# Shaping a minibinder against a bacterial recombinase

The target is a bacterial recombinase, possibly a single domain of it: MEKLDKIFSEYVRIRDADANGYVHCYCCGYPIHWTNAQAMHFMNRRHLGTRFNEENVNAGCPPCNMYQNGNLEAYEAHLIREYGDSIIEKLTMLKTTVTKFAPYEIEEMTKHYKMEVKRLKKEKGL

The starting binder is a helical protein of 75 residues: QDEMLQLTFRMALEFNRRYGGGPWSPESILRMASRRLREAREAYRDADDDEDRREAKADIEFFRELRRRLREAFA

Co-folded model of the target and the binder:
């Protein structure tokens, strides 16, 4: 699980970076280089049903991620703006769904995101 | 870890300076750092294995030092 957590975080930060490597924090909009950004979970990271959901995890700055539960209004507003009004209901359902990962599923997800990170770095010149 | 600590500290000061109030007031920033330190100490006490305990200990050290720097900067 630790390897998957690391590569998924890298994927999210690179996915959200522009061609110059800068992320605009999903909560506050502040620009930060992807190497200094953090993967922020809207539904808490402890919930396996949403832990690796790509809509639930977006790049942000350390101060906004530090608040975890305190900046959720801005995060929610941004998610609704991007995905529409139903996104919160979808993530709530996924968060409450009993979710387990077999070892091979963790390995497949890890391989997938390693390939995606490599592809995105090449595409963006990072 | 020292680089992330410095970045977090500098950005907290910048956000206080830029936005001034609400969640970015000195009081709110210090309250949040204290809450995170308390949570890390609880996680350390409640850790089930060595990996979780090491992670909790790293968090304690991070937020203790962050809070110390913030207190000095806001004094």
């Amino acid at each position: 699980m630790e390897k998957l957590d690391k590569i998924f975080s890298e994927y999210v930060r690179i996915r959200d970076a522009d061609a110059n490597g800068y992320v605009h924090c999903y909560c506050c909009g502040y620009p930060i280089h992807w190497t200094n950004a953090q993967a922020m979970h809207f539904m808490n990271r402890r919930h396996l049903g949403t832990r690796f959901n790509e809509e639930n995890v977006n790049a942000g700055c350390p101060p906004c991620n530090m608040y975890q539960n305190g900046n959720l209004e801005a995060y929610e507003a941004h998610l609704i703006r991007e995905y529409g009004d139903s996104i919160i209901e979808k993530l709530t359902m996924l968060k409450t769904t009993v979710t387990k990962f077999a070892p091979y599923e963790i390995e497949e997800m890890t391989k997938h995101y390693k390939m995606e990170v490599k592809r995105l770095k090449k595409e963006k010149g990072l | 870890q020292d680089e992330m600590l410095q970045l977090t500290f500098r950005m907290a000061l910048e956000f206080n300076r830029r936005y001034g109030g609400g969640p970015w007031s000195p009081e709110s920033i210090l309250r949040m750092a204290s809450r995170r330190l308390r949570e890390a100490r609880e996680a350390y006490r409640d850790a089930d294995d060595d990996e979780d305990r090491r992670e909790a200990k790293a968090d304690i050290e991070f937020f203790r030092e962050l809070r110390r720097r913030l207190r000095e900067a806001f004094a």

The site on the target includes a helical stretch from Pro62 to Tyr67, the strand residues Tyr30 and Ile32, and nearby Cys28, Asn36 and Cys61. All structures and outcomes here reflect model predictions, not experimental results. Each design makes one substitution in the template, the best binder up to that point.

## The surface around Pro62 and Met66

We begin in the binder's first helix with aspartate in place of Leu7, which the prediction places below the template. Leu7 packs against the target's Asn36 and Pro62, whereas the variant cannot be docked with confidence. A short, charged side chain is probably a poor partner for the nonpolar proline ring.

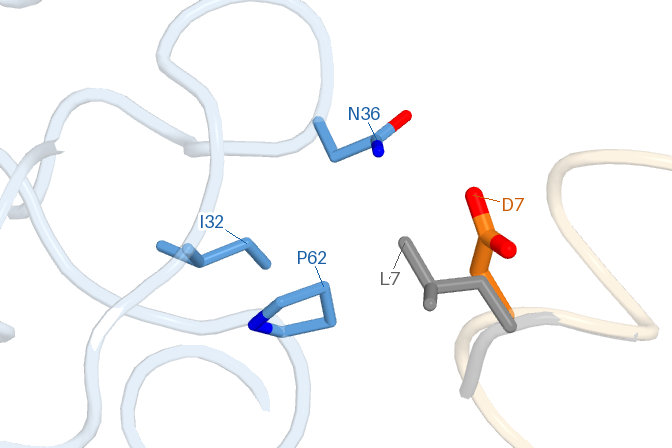
Aspartate in place of Leu7, overlaid on the template's pose near Ile32, Asn36 and Pro62, with the old side chain gray, the new one orange and target residues blue. Dashes in these pictures mark polar contacts in a single prediction; only those that persist from model to model count as bonds in the text.

With glutamine in place of Met32, in helix 2, the binder is expected to hold the target about as well as the template does. Methionine lies against the target's Met66 and Tyr67; glutamine keeps only Tyr67. Meanwhile the binder's Arg36 settles against Met66 and its Arg35 hydrogen-bonds to the target's Gln68, which may offset the loss. The template keeps methionine.

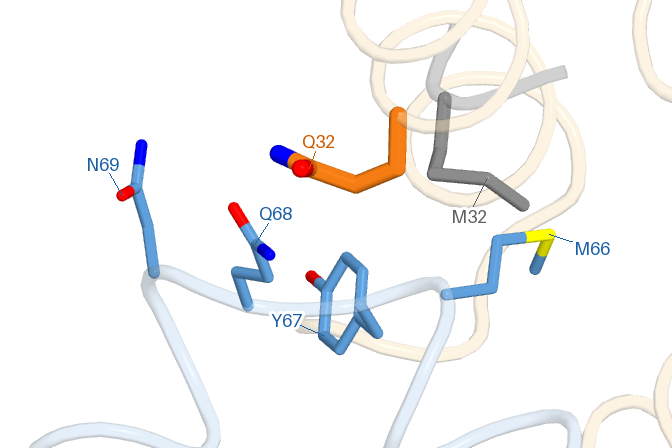
Glutamine in place of Met32, with the target's Met66, Tyr67 and Gln68.

Once helix 1 has glutamine in place of Phe15, predicted affinity is lower. The phenyl ring covers the target's Cys28, Tyr30, Cys61 and Pro63, and without it no reliable pose emerges. This largely nonpolar patch seems to need a broad hydrophobic face, which an amide cannot supply.

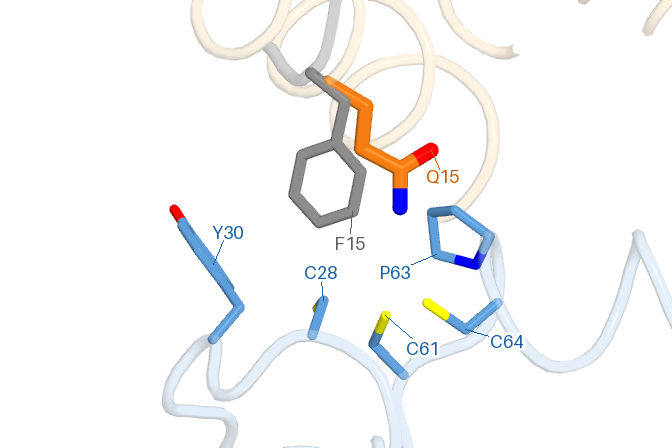
Glutamine in place of Phe15, overlaid on the template's pose near Cys28, Tyr30, Cys61 and Pro63.

For phenylalanine in place of Leu7, the takeaway is that modelled binding deteriorates. Leucine's packing on the target's Asn36 and Pro62 again gives way to an uncertain pose. Phenylalanine is amply hydrophobic, so size and shape apparently matter here too.

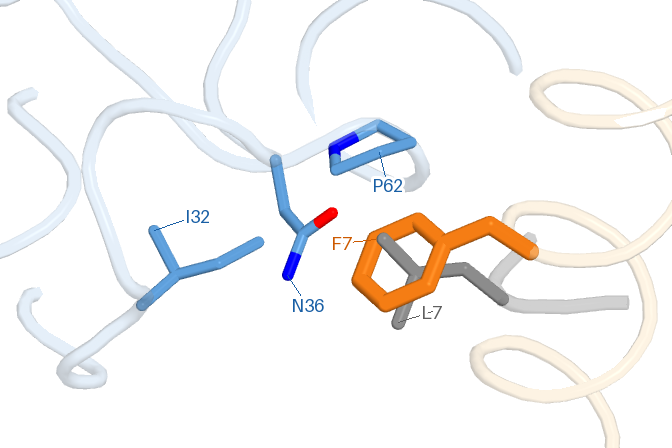
Phenylalanine in place of Leu7, with the target's Ile32, Asn36 and Pro62.

Modelling phenylalanine in place of Arg36, in helix 2, suggests poorer binding. Arginine hydrogen-bonds to the backbone of the target's Met66, and the variant has no dependable placement. A phenyl ring cannot donate that bond, which is a likely reason.

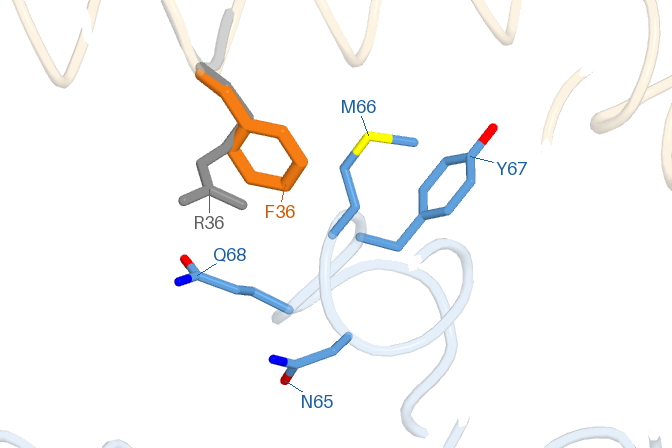
Phenylalanine in place of Arg36, overlaid on the template's pose near Asn65, Met66, Tyr67 and Gln68.

Carrying lysine in place of Met11, in helix 1, the binder is predicted to attach less firmly. Methionine nestles among the target's Tyr30, Ile32, Cys61, Pro62 and Pro63; with lysine, the model settles on no convincing complex. Both side chains are long and flexible, but lysine would presumably bury a charge with nothing to pair with.

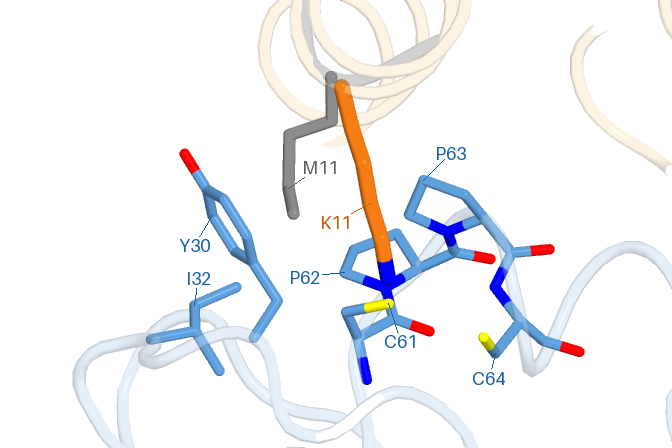
Lysine in place of Met11, overlaid on the template's pose near Tyr30, Ile32, Cys61, Pro62 and Pro63.

The calculation puts threonine in place of Leu7 below the template. Leucine reaches the target's Asn36 and Pro62, while the shorter, polar threonine leaves the pose in doubt. Together, the three substitutions here suggest a need for a medium-sized aliphatic side chain.

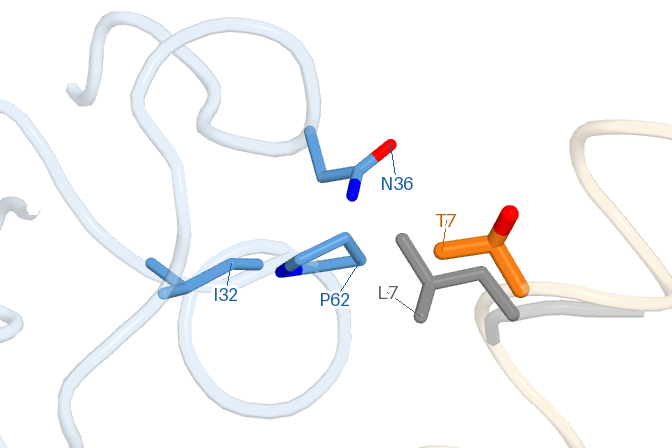
Threonine in place of Leu7, with the target's Ile32, Asn36 and Pro62.

## Helix 3 and the margins of the site

The design with isoleucine in place of Leu66, in helix 3, is expected to bind less avidly than the template. The binder's Leu66 only grazes the target's Met66, yet the variant yields no trustworthy pose. So slight a contact explains little; isoleucine's branching next to the backbone might disturb the binder's own packing.

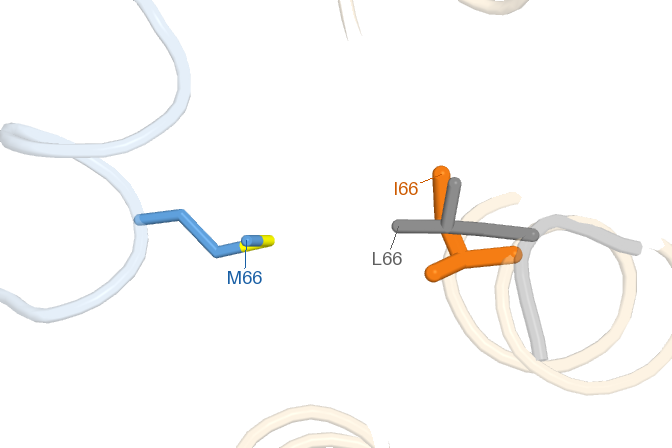
Isoleucine in place of Leu66, overlaid on the template's pose near the target's Met66.

Once aspartate stands in place of Pro26, early in helix 2, computed affinity is higher. Neither residue makes a lasting contact with the target, although the binder's Arg36 now packs on the target's Gln68. Aspartate often suits the amino end of a helix, so the effect may be indirect, but the contacts leave the cause open. This design becomes the template.

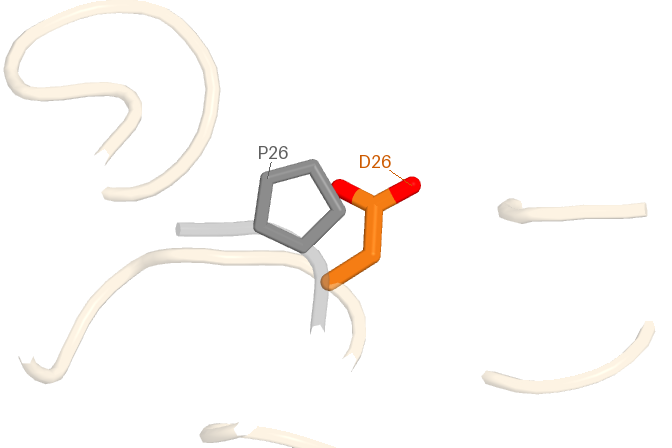
Aspartate in place of Pro26, with no target residue close enough to be drawn.

For asparagine in place of Ala12, in helix 1, the forecast is that binding deteriorates sharply. Alanine just brushes the target's Pro63, and the variant cannot be positioned reliably. There may be no room for a larger polar group, and asparagine is also less suited to a helix.

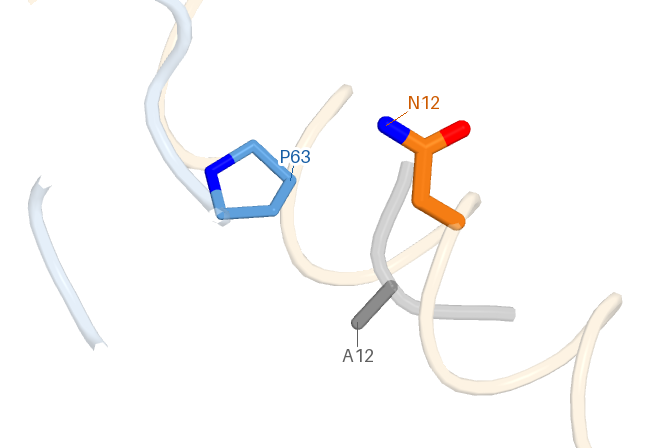
Asparagine in place of Ala12, overlaid on the template's pose near Pro63.

Modelling tyrosine in place of Glu14, further along that helix, points to weaker binding. Glutamate hydrogen-bonds to the target's Tyr30, whereas the new ring only packs against it. The polar bond appears to be worth more than the packing that replaces it.

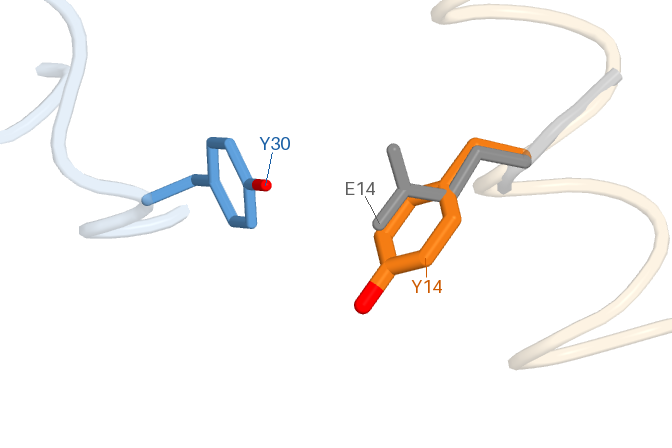
Tyrosine in place of Glu14, with the target's Tyr30.

Carrying leucine in place of Arg54, in helix 3, the binder is predicted to hold on less firmly. Arginine forms a salt bridge with the target's Glu2, while leucine finds no steady partner. Losing a positive charge opposite an acidic residue plausibly accounts for the drop.

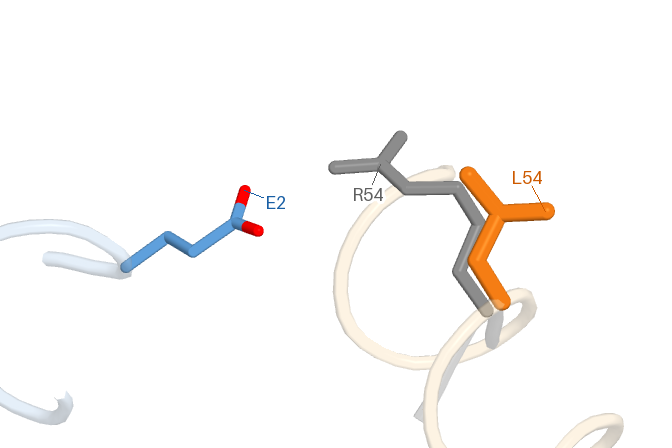
Leucine in place of Arg54, with the target's Glu2.

The prediction ranks tyrosine in place of Arg35, in helix 2, beneath the template. Arginine hydrogen-bonds to the backbone of the target's Tyr67, but tyrosine stays out of regular contact. The binder's Arg36 also loses its packing on the target's Gln68, and its Glu55 comes close to the target's Asp5, a pairing of like charges. Any of these could contribute.

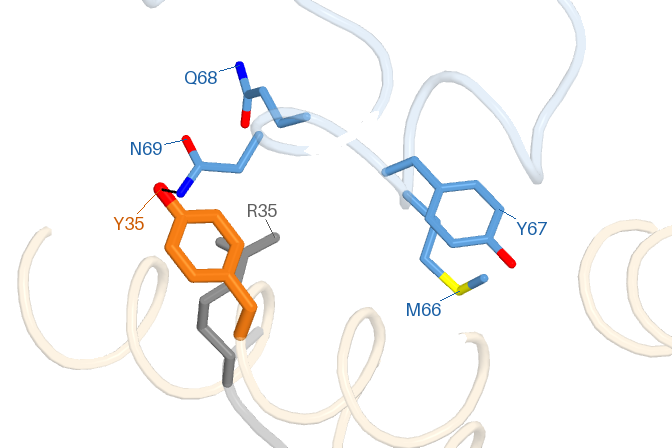
Tyrosine in place of Arg35, with the target's Met66, Tyr67 and Gln68.

## Helix 1 and the loop that follows it

The design with phenylalanine in place of Thr8, in helix 1, is expected to bind far less avidly than the template. Threonine sits against the target's Pro62, and the variant has no well-defined pose. The bulky ring probably cannot fit where the helix approaches the target so closely.

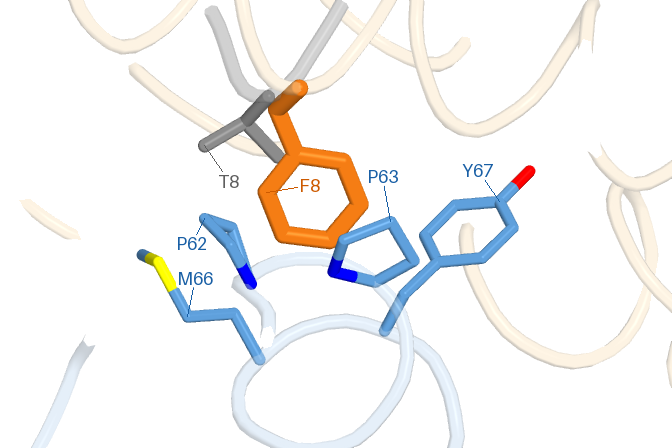
Phenylalanine in place of Thr8, with the target's Pro62, Pro63, Met66 and Tyr67.

Once tyrosine is in place of Glu3, near the start of helix 1, predicted affinity rises. Glutamate has no consistent target contact, whereas tyrosine hydrogen-bonds to the target's Asn36. Its longer reach seems to let it engage that amide at the edge of the site. Tyr3 joins Asp26 in the template.

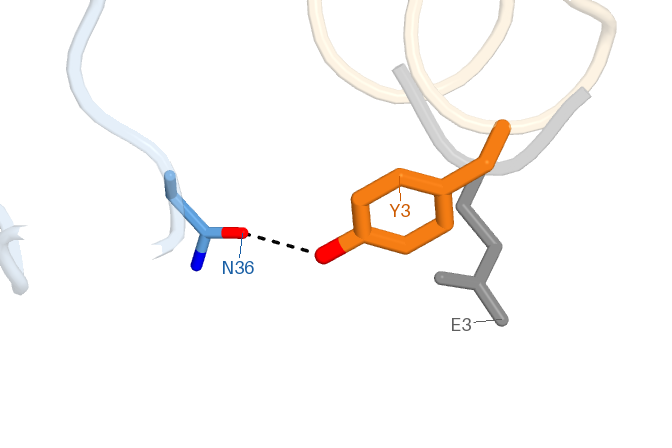
Tyrosine in place of Glu3, with the target's Asn36.

For methionine in place of Pro23, in the loop, the takeaway is that modelled binding improves. Proline already makes a backbone hydrogen bond to the target's Tyr67. Methionine keeps it and adds packing on Tyr67 and Asn71, probably because its flexible side chain extends over surface that proline cannot reach. Met23 is carried forward.

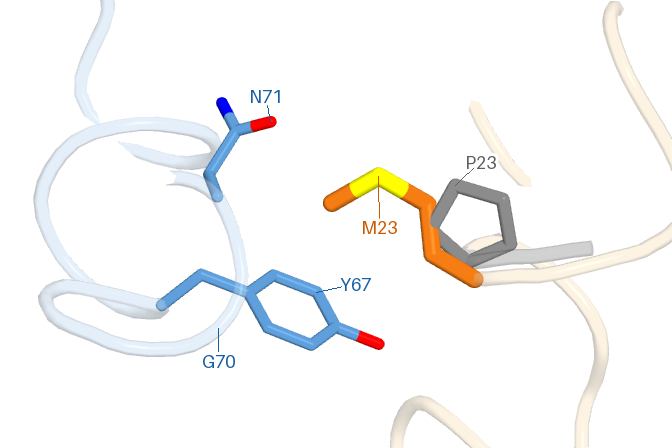
Methionine in place of Pro23, with the target's Tyr67, Gly70 and Asn71.

Modelling tyrosine in place of Trp24, the neighboring loop residue, suggests much poorer binding. Tryptophan rests on both Pro63 and Tyr67 of the target, while tyrosine retains only Tyr67. A single ring appears too small to span the pair, so the template keeps tryptophan.

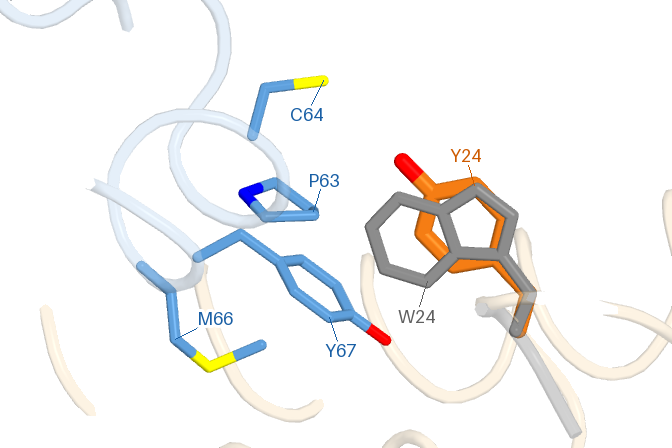
Tyrosine in place of Trp24, with the target's Pro63, Met66 and Tyr67.

## The interface as a whole

The best design carries Tyr3, Met23 and Asp26. It has a confidently modelled interface and is predicted to bind far better than the starting binder.

Its sequence is: QDYMLQLTFRMALEFNRRYGGGMWSDESILRMASRRLREAREAYRDADDDEDRREAKADIEFFRELRRRLREAFA

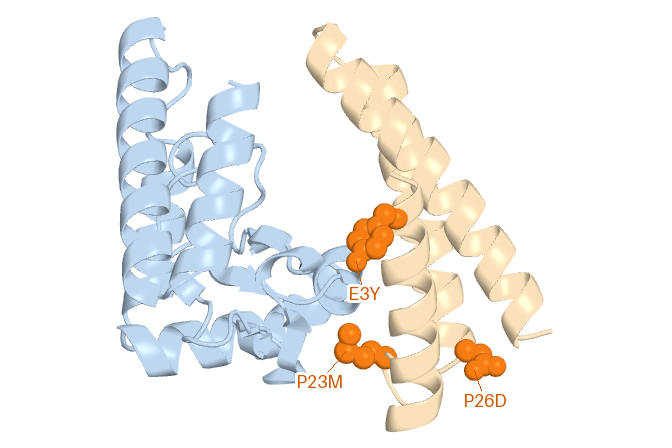
The final complex, with the target pale blue, the binder pale orange and side chains that differ from the start as orange spheres.

The predictions favor a closely fitted, nonpolar center around the target's Tyr30, Pro62, Pro63 and Tyr67. On the binder, this means medium-sized aliphatic Leu7, flexible and uncharged Met11, aromatic Phe15 and the large double ring of Trp24, with small side chains at positions 8 and 12. Position 32 accepts either methionine or glutamine.

Around that center, they favor hydrogen bonds from the binder's Tyr3 to the target's Asn36, from Glu14 to Tyr30, and from Arg35 and Arg36 to the backbone of Tyr67 and Met66, respectively. The binder's Met23 extends the packing to the target's Asn71. Asp26 and Leu66 are preferred for less clear reasons. So is Arg54 over leucine, although its salt bridge is not among the final model's contacts.

The predictions argue against charges or amides in the nonpolar center, bulk at position 8, a smaller ring at position 24, and trading an existing hydrogen bond or salt bridge for a larger nonpolar surface.